Engineer: The starting design is an antibody Fv against 15730_t:CDS:1 from Acaulospora morrowiae, possibly just one domain of that protein.

Target: MQFDKLMENIENLNLDTELLDRTTPKINWKGQPLSISHLPHYDALHSKEAHVASTLRLTPIQYLTSKNTLVSSARRYIQKSLPFRKSDAQKLLRIDVNKASKLWEFFMQVKWI

Starting design: VH: DVQLQESGPSLVKPSQTLSLTCSVTGDPDTLGYNSWIRKFPGNRLEYMGYVMPNRPSYYNPSLKSRISITRDTSKNQYYLDLNSVTTEDTATYYCANRSLSYWGQGTLVTVSA VL: DIVLTQSPATLSVTPGNSVSLSCRASQSVYRRLHWYQQKSHESPRLLIKFASFRASGIPSRFSGSGSGTDFTLSINSVETEDFGMYFCQQSRRNPRTFGGGTKLEIK

Predicted complex (target, then binder):
């Protein structure tokens, strides 16, 4: 998926960043944070999203792709009156299952899912 | 191929309700989400609000008590109602898709006694 | 509301020369800044999305740059069809807001 289409898809989610602005993400990972500020599309991330992506060792494009997939899928579950669980995120994302779990927790914290 | 077309009266008296229709063809992905924008004399653009499927409509706080945006998906039509208009509501009114990448031709509405 | 301040208000240019238009946001909009052209009696036309991506069908003489609060639309070798109004628009927060516009006119 081209980056501009990905950003349009994320825009269409109509996410509210007000809670994110006030939130300190509760995120940790066993390895050193990945330096991502030099990578393509870094400036498309909210500063706290950049912190989460760096901590989980995700590139900006990996983080944004995971965000789009996870949040859009959660909305489909809610429309069907189904719970959206951490294990659902693990099955949907093509990243480490533990990183997927951490993303699920972060998105719950900021009420995007 | 996406087309949007505004329709409705071009002249409205003060205190009446301005009612406009947006008819959409071509793009099924945008049929559930529609925005309204107006351009005042003097080139000032104002985002009025949107409607989207299965979510509350959004209205610009400057218009919140006077504005309603609704949709009829069976007709691919979107409706703007603006109550209690004054001469200050004279503007060209546009409907657009979510990303504001497709705009209708615009319709000038004059509010005059 | 996020205020977008465009400068200059009017820009006079001889066709063939290049110009830059400025848009400054009152707070960071990251890359959620878009540029539109509007000619007399026409609807706005999307030129640049997400600060730097040309919309479909937009000539390569148009380019955008910036992130955060400071953004630039550049037009290389202005053509006669480019004259008109240019608006920036942010999609970081509701309400979406527009800049006051820059009028590009023939010198």
């Amino acid at each position: 998926m081209q980056f501009d289409k990905l950003m349009e898809n994320i825009e269409n989610l109509n996410l509210d960043t007000e809670l994110l602005d006030r939130t300190t993400p509760k995120i940790n990972w066993k390895g050193q944070p990945l330096s991502i500020s030099h990578l393509p599309h870094y400036d498309a991330l909210h500063s706290k999203e950049a912190h989460v992506a760096s901590t989980l060792r995700l590139t900006p494009i990996q983080y944004l792709t995971s965000k789009n997939t996870l949040v859009s899928s959660a909305r489909r579950y809610i429309q069907k009156s189904l719970p959206f669980r951490k294990s659902d995120a693990q099955k949907l994302l093509r990243i480490d299952v533990n990183k997927a779990s951490k993303l699920w927790e972060f998105f719950m914290q900021v009420k995007w899912i | 191929d996406v087309q949007l077309q505004e329709s409705g009266p071009s002249l409205v008296k003060p205190s009446q309700t301005l009612s406009l229709t947006c008819s959409v063809t071509g793009d099924p992905d945008t049929l559930g989400y529609n925005s309204w924008i107006r351009k005042f004399p003097g080139n000032r653009l104002e985002y009025m609000g949107y409607v989207m499927p299965n979510r509350p409509s959004y209205y610009n706080p400057s218009l919140k008590s006077r504005i309603s945006i609704t949709r009829d998906t069976s007709k691919n039509q979107y409706y703007l109602d603006l109550n209690s208009v004054t001469t200050e509501d004279t503007a060209t009114y546009y409907c657009a898709n979510r990303s504001l990448s497709y705009w209708g031709q615009g319709t000038l509405v004059t509010v005059s006694a | 509301d996020i205020v977008l301040t465009q400068s200059p208000a009017t820009l006079s240019v001889t066709p063939g020369n290049s110009v830059s238009l400025s848009c400054r946001a009152s707070q960071s909009v990251y890359r959620r800044l878009h540029w539109y052209q509007q000619k007399s009696h026409e609807s706005p036309r999307l030129l640049i999305k997400f600060a730097s991506f040309r919309a479909s069908g937009i000539p390569s003489r148009f380019s955008g740059s910036g992130s955060g609060t400071d953004f630039t639309l550049s037009i290389n070798s202005v053509e006669t069809e480019d004259f008109g109004m240019y608006f920036c628009q942010q999609s970081r927060r509701n309400p979406r807001t527009f800049g006051g516009g820059t009028k590009l006119e023939i010198k």

How does it sit?

Analyst: All structures and binding effects here are computed predictions, not measurements. Numbering runs sequentially along each chain. The light chain makes most of the contacts, setting aromatic side chains against target F3, M7, L45 and H46, and basic ones against target D4, E8, E11, D21 and D43. The heavy chain reaches target E11, N12, N14 and R75.

Engineer: What does light-chain F50D do?

Analyst: F50, in CDR-L2, packs against target M7 and E8. The substitution is a predicted loss, and the mutant has no reliable pose. Aspartate probably gives up nonpolar packing while bringing negative charge near target E8.

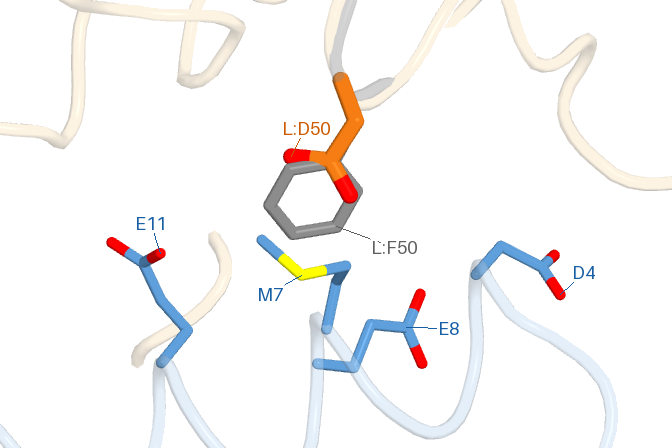
Light-chain F50D is laid onto the earlier pose near target D4, M7, E8 and E11, with the old side chain gray, the new one orange and target residues blue. These views use one predicted model apiece and draw its polar contacts as dashes; the description keeps to bonds found in a majority of the models.

Engineer: And light-chain R31M?

Analyst: R31, in CDR-L1, lies against target D43 and forms a salt bridge with it. Methionine brings a large predicted gain, making this the best design so far. It packs on target F3 and A44, while light-chain F50 gains contact with target E11. A flexible nonpolar side chain seems to suit this patch better than a charged one.

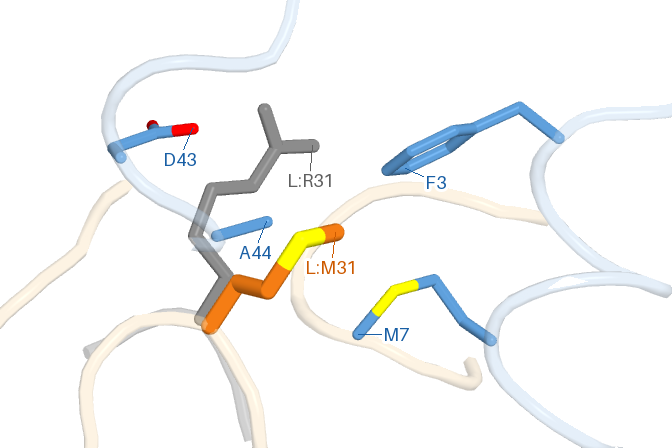
Light-chain R31M is shown with target F3, M7, D43 and A44.

Engineer: With M31 carried forward, what about light-chain F53W?

Analyst: F53, in CDR-L2, rests on target F3 and D4. Tryptophan is expected to hurt badly, and no dependable pose emerges. The larger ring may not fit against this helix.

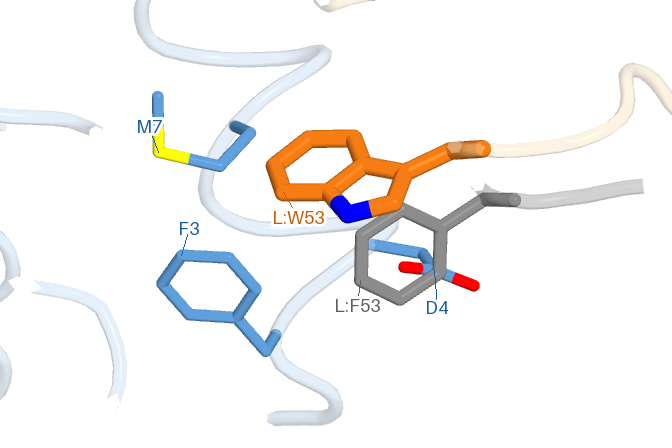
Light-chain F53W is shown with target F3, D4 and M7.

Engineer: How does heavy-chain R55W fare?

Analyst: R55, in CDR-H2, sits close to the like charge of target R75. The prediction is essentially unchanged, so arginine stays. Tryptophan packs on target R75 and removes the charge pairing, which suggests that any repulsion costs little.

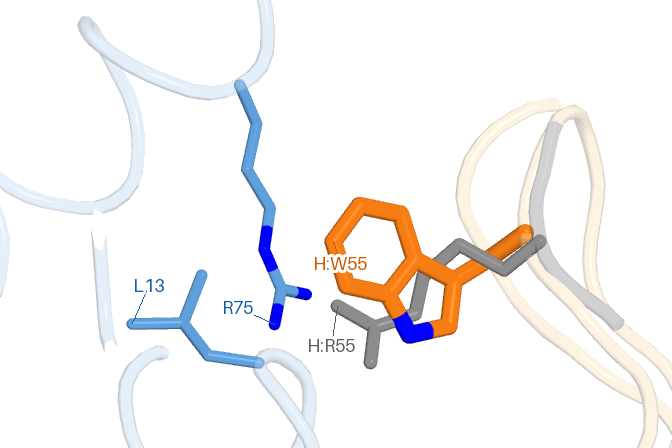
Heavy-chain R55W is shown with target L13 and R75.

Engineer: What does light-chain F50D do alongside M31?

Analyst: Here F50 covers target M7, E8 and E11. The result is a large predicted loss, again without a reliable pose. As before, a carboxylate is probably a poor replacement for a ring on this acidic helix face.

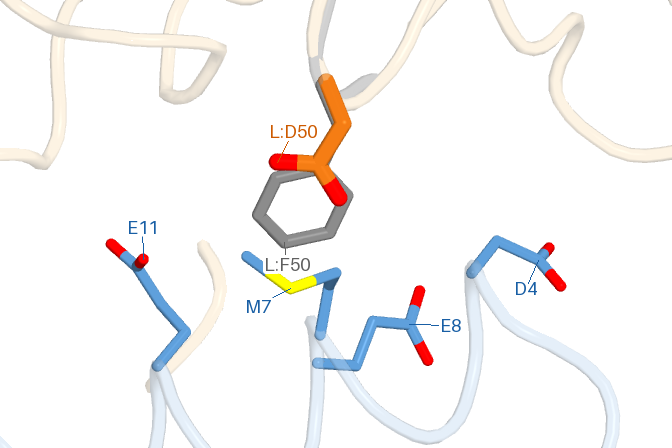
Light-chain F50D is laid onto the earlier pose near target D4, M7, E8 and E11.

Engineer: What about light-chain Y30W?

Analyst: Y30, in CDR-L1, leans on target loop residues L45 and H46. This substitution is expected to hurt considerably. Tryptophan keeps target H46 but loses L45, and light-chain S67 no longer packs on target D43. The bulkier ring may shift how this edge seats.

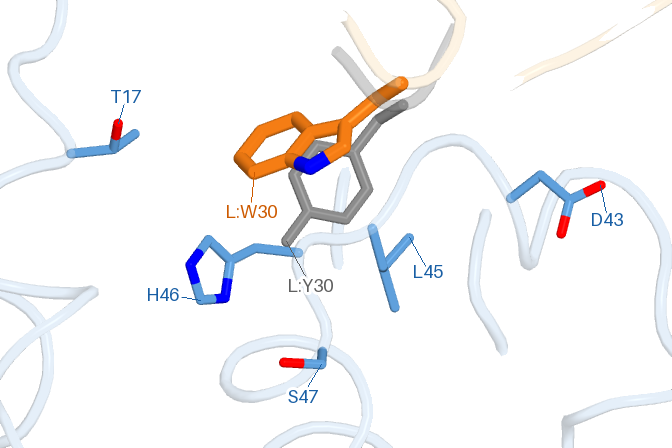
Light-chain Y30W is shown with target T17, D43, L45, H46 and S47.

Engineer: And light-chain K49L?

Analyst: Framework residue K49 packs on target D4 and makes salt bridges with D4 and E8. Leucine gives a large predicted loss, with the pose left uncertain. It cannot pair with those acids, so the positive charge probably matters.

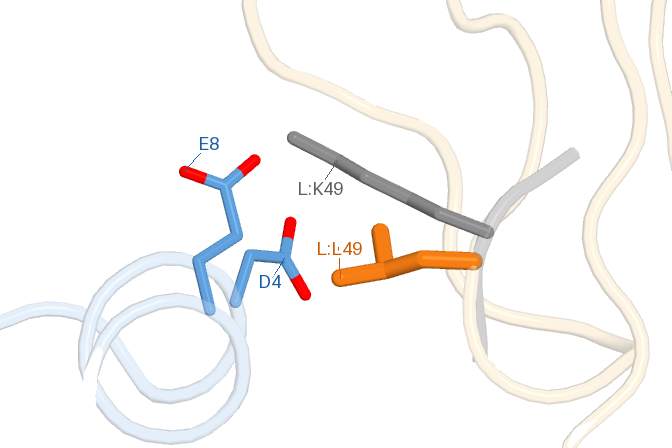
Light-chain K49L is shown with target D4 and E8.

Engineer: What happens with light-chain N94S?

Analyst: N94, in CDR-L3, only grazes target N14. Serine is expected to hurt. It makes no lasting target contact, though hydrogen bonds appear from heavy-chain R98 to target N14 and from light-chain R92 to target H46. The contacts do not explain the loss.

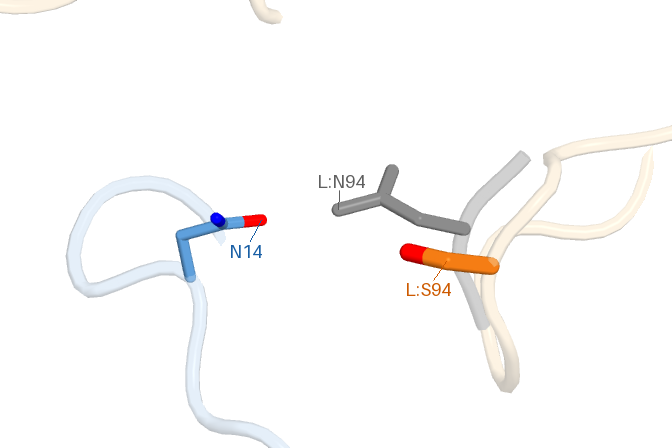
Light-chain N94S is shown with target N14.

Engineer: How about light-chain S91D?

Analyst: S91, in CDR-L3, hydrogen-bonds to target E11. A large predicted loss follows, and the mutant finds no convincing pose. Aspartate likely replaces a hydrogen-bond donor with a charge that repels the glutamate.

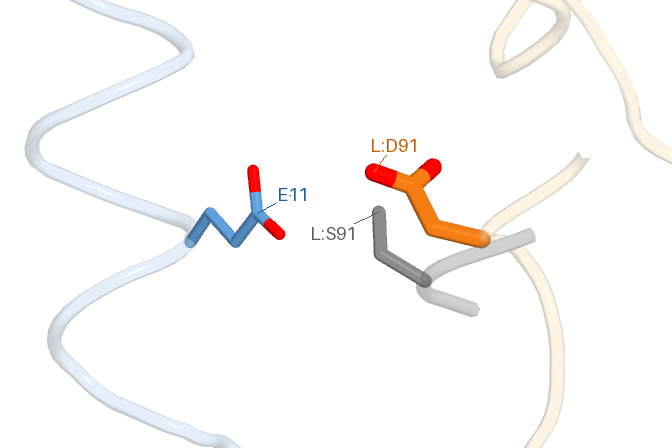
Light-chain S91D is shown with target E11.

Engineer: What does light-chain Y30H do?

Analyst: The tyrosine packs on target L45 and H46, and replacing it with histidine is a predicted loss. The new ring only brushes target D43 and L45. Heavy-chain Y33 gains contact with target N14, but light-chain S67 loses its packing on target D43. Histidine may be too small to cover the loop.

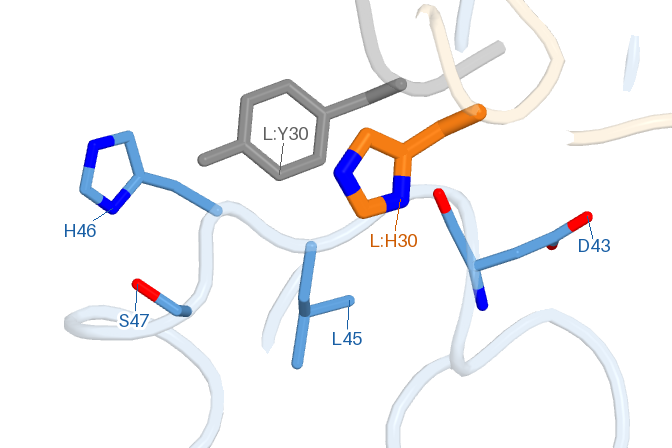
Light-chain Y30H is shown with target D43, L45, H46 and S47.

Engineer: And heavy-chain L100T?

Analyst: L100, in CDR-H3, has no persistent contact with the target. Threonine is expected to help greatly, and this mutant becomes the best design so far. T100 makes no steady contact either, but heavy-chain Y33 now packs on target N14, and light-chain R92 gains a backbone hydrogen bond to target T17 and a hydrogen bond to H46. The effect is presumably indirect, perhaps through loop shape or how the chains sit together.

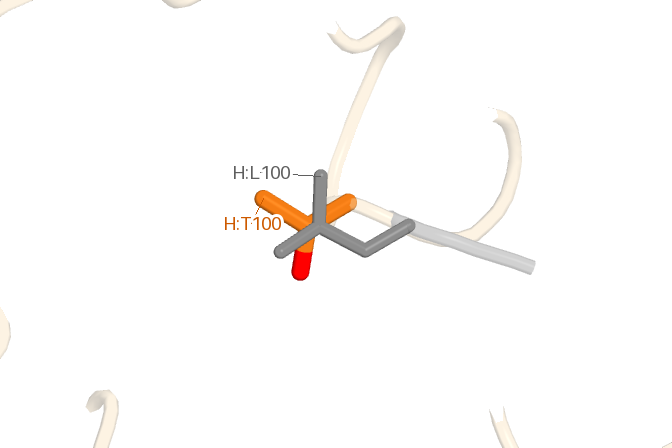
Heavy-chain L100T is shown, with no target residue close enough to draw.

Engineer: With M31 and T100 in place, what about light-chain R92F?

Analyst: R92, in CDR-L3, has those bonds to target T17 and H46, plus a salt bridge with D21. Phenylalanine yields a predicted gain and joins the best design so far. It keeps the backbone bond and packs on target T17 and H46, while light-chain R93 adds a hydrogen bond to T17. Ring packing apparently outweighs the lost polar contacts, perhaps because R93 can still pair with target D21.

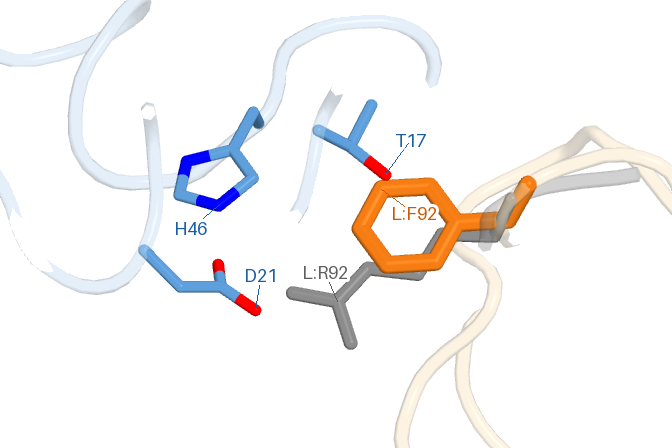
Light-chain R92F is shown with target T17, D21 and H46.

Engineer: How does heavy-chain R98E compare with that design?

Analyst: R98, in CDR-H3, now rests against target N14. The predicted outcome is about level, so the substitution is not kept. Glutamate just skims target N12. Tolerating a charge reversal suggests that this side chain contributes little.

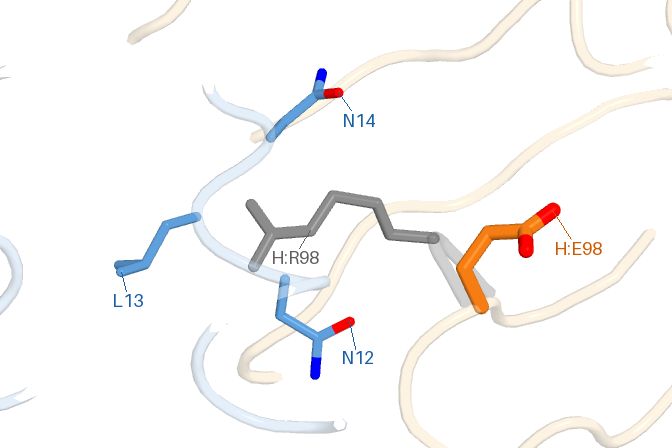
Heavy-chain R98E is shown with target N12, L13 and N14.

Engineer: And light-chain R32K?

Analyst: R32, in CDR-L1, forms a salt bridge with target E11 and lies near the positive charge of target K67. Lysine is expected to make no real difference, and arginine remains. The salt bridge survives, the close approach to K67 disappears, and heavy-chain S99 gains a backbone hydrogen bond to target N12. Either basic residue seems able to serve E11.

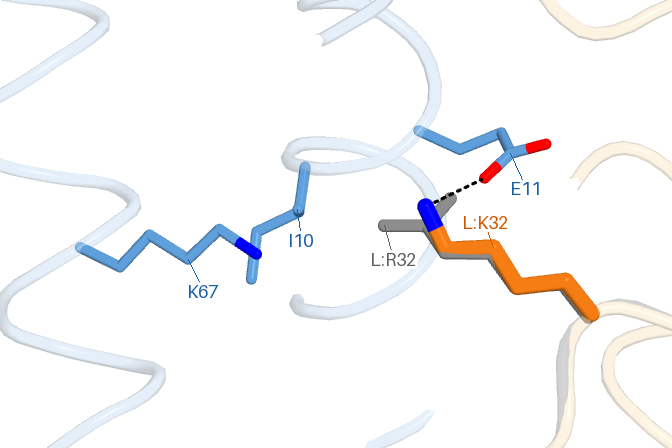
Light-chain R32K is shown with target I10, E11 and K67.

Engineer: What about light-chain Y30S?

Analyst: In this design Y30 packs on target L45 and H46 and hydrogen-bonds to the backbone of S47. Serine is a large predicted loss. It bonds to the backbone of target D43 instead, and light-chain M31 moves its packing from target D43 to F3. Light-chain F92 loses its packing on target T17, and light-chain R93 its hydrogen bond there. Taken with tryptophan and histidine, this suggests that tyrosine has the right size and reach for the loop.

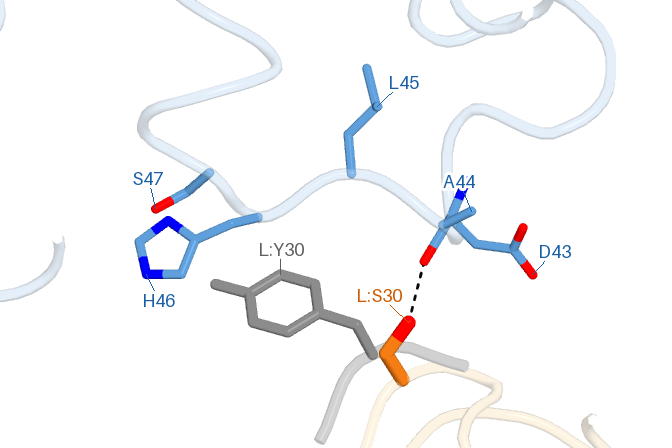
Light-chain Y30S is shown with target D43, A44, L45, H46 and S47.

Engineer: What does heavy-chain R55K do?

Analyst: R55 lies against target R75 despite their like charges. Neither a gain nor a loss is predicted, so arginine stays. Lysine hydrogen-bonds to the backbone of target N14 and remains near R75. Since tryptophan is also neutral, the position appears permissive.

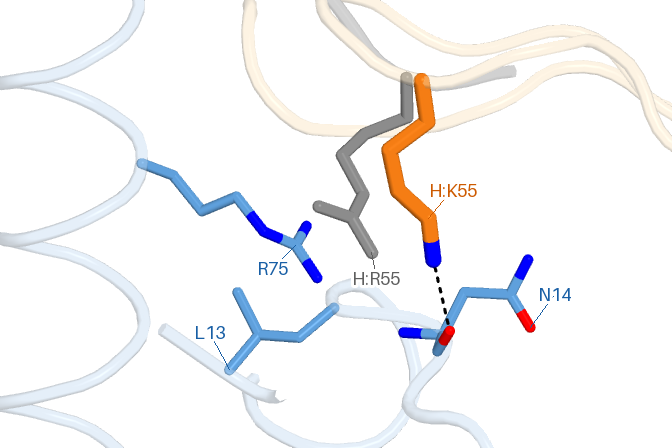
Heavy-chain R55K is shown with target L13, N14 and R75.

Engineer: Which design comes out best overall?

Analyst: The one combining light-chain R31M and R92F with heavy-chain L100T. It is a large predicted gain over the start, and its interface is modelled with confidence.

Final design: VH: DVQLQESGPSLVKPSQTLSLTCSVTGDPDTLGYNSWIRKFPGNRLEYMGYVMPNRPSYYNPSLKSRISITRDTSKNQYYLDLNSVTTEDTATYYCANRSTSYWGQGTLVTVSA VL: DIVLTQSPATLSVTPGNSVSLSCRASQSVYMRLHWYQQKSHESPRLLIKFASFRASGIPSRFSGSGSGTDFTLSINSVETEDFGMYFCQQSFRNPRTFGGGTKLEIK

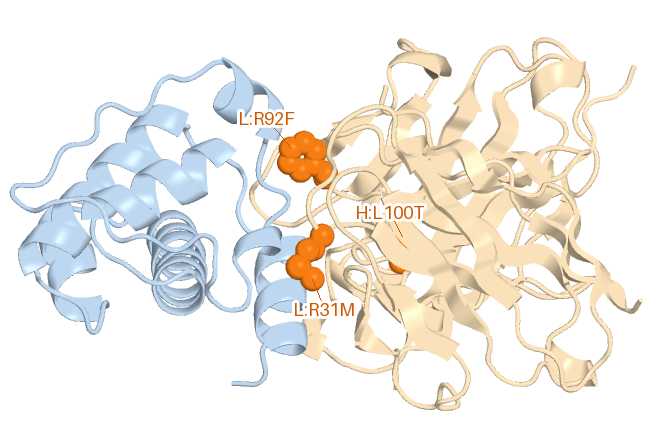
The whole final complex is shown with the target pale blue, the binder pale orange and the side chains that differ from the start as orange spheres.

Engineer: So what does this target want from a binder?

Analyst: The predictions favor an interface carried by the light chain. Against the target helix running from F3 to E11, they favor phenylalanine at light-chain 50 and 53, lysine at 49, serine at 91 and either arginine or lysine at 32. Around target D43 to S47 and T17, they favor tyrosine at light-chain 30, methionine at 31 and phenylalanine at 92, with packing preferred over salt bridges at the latter two. Light-chain R93 and R96 pair with target D21 and E11 respectively, though neither is varied.

In the heavy chain, threonine is favored at 100, apparently indirectly, while 55 and 98 tolerate the changes tried. The predictions argue against acids at light-chain 50 or 91, removing the charge at 49, enlarging the ring at 53, replacing the tyrosine at 30, and serine in place of asparagine at 94.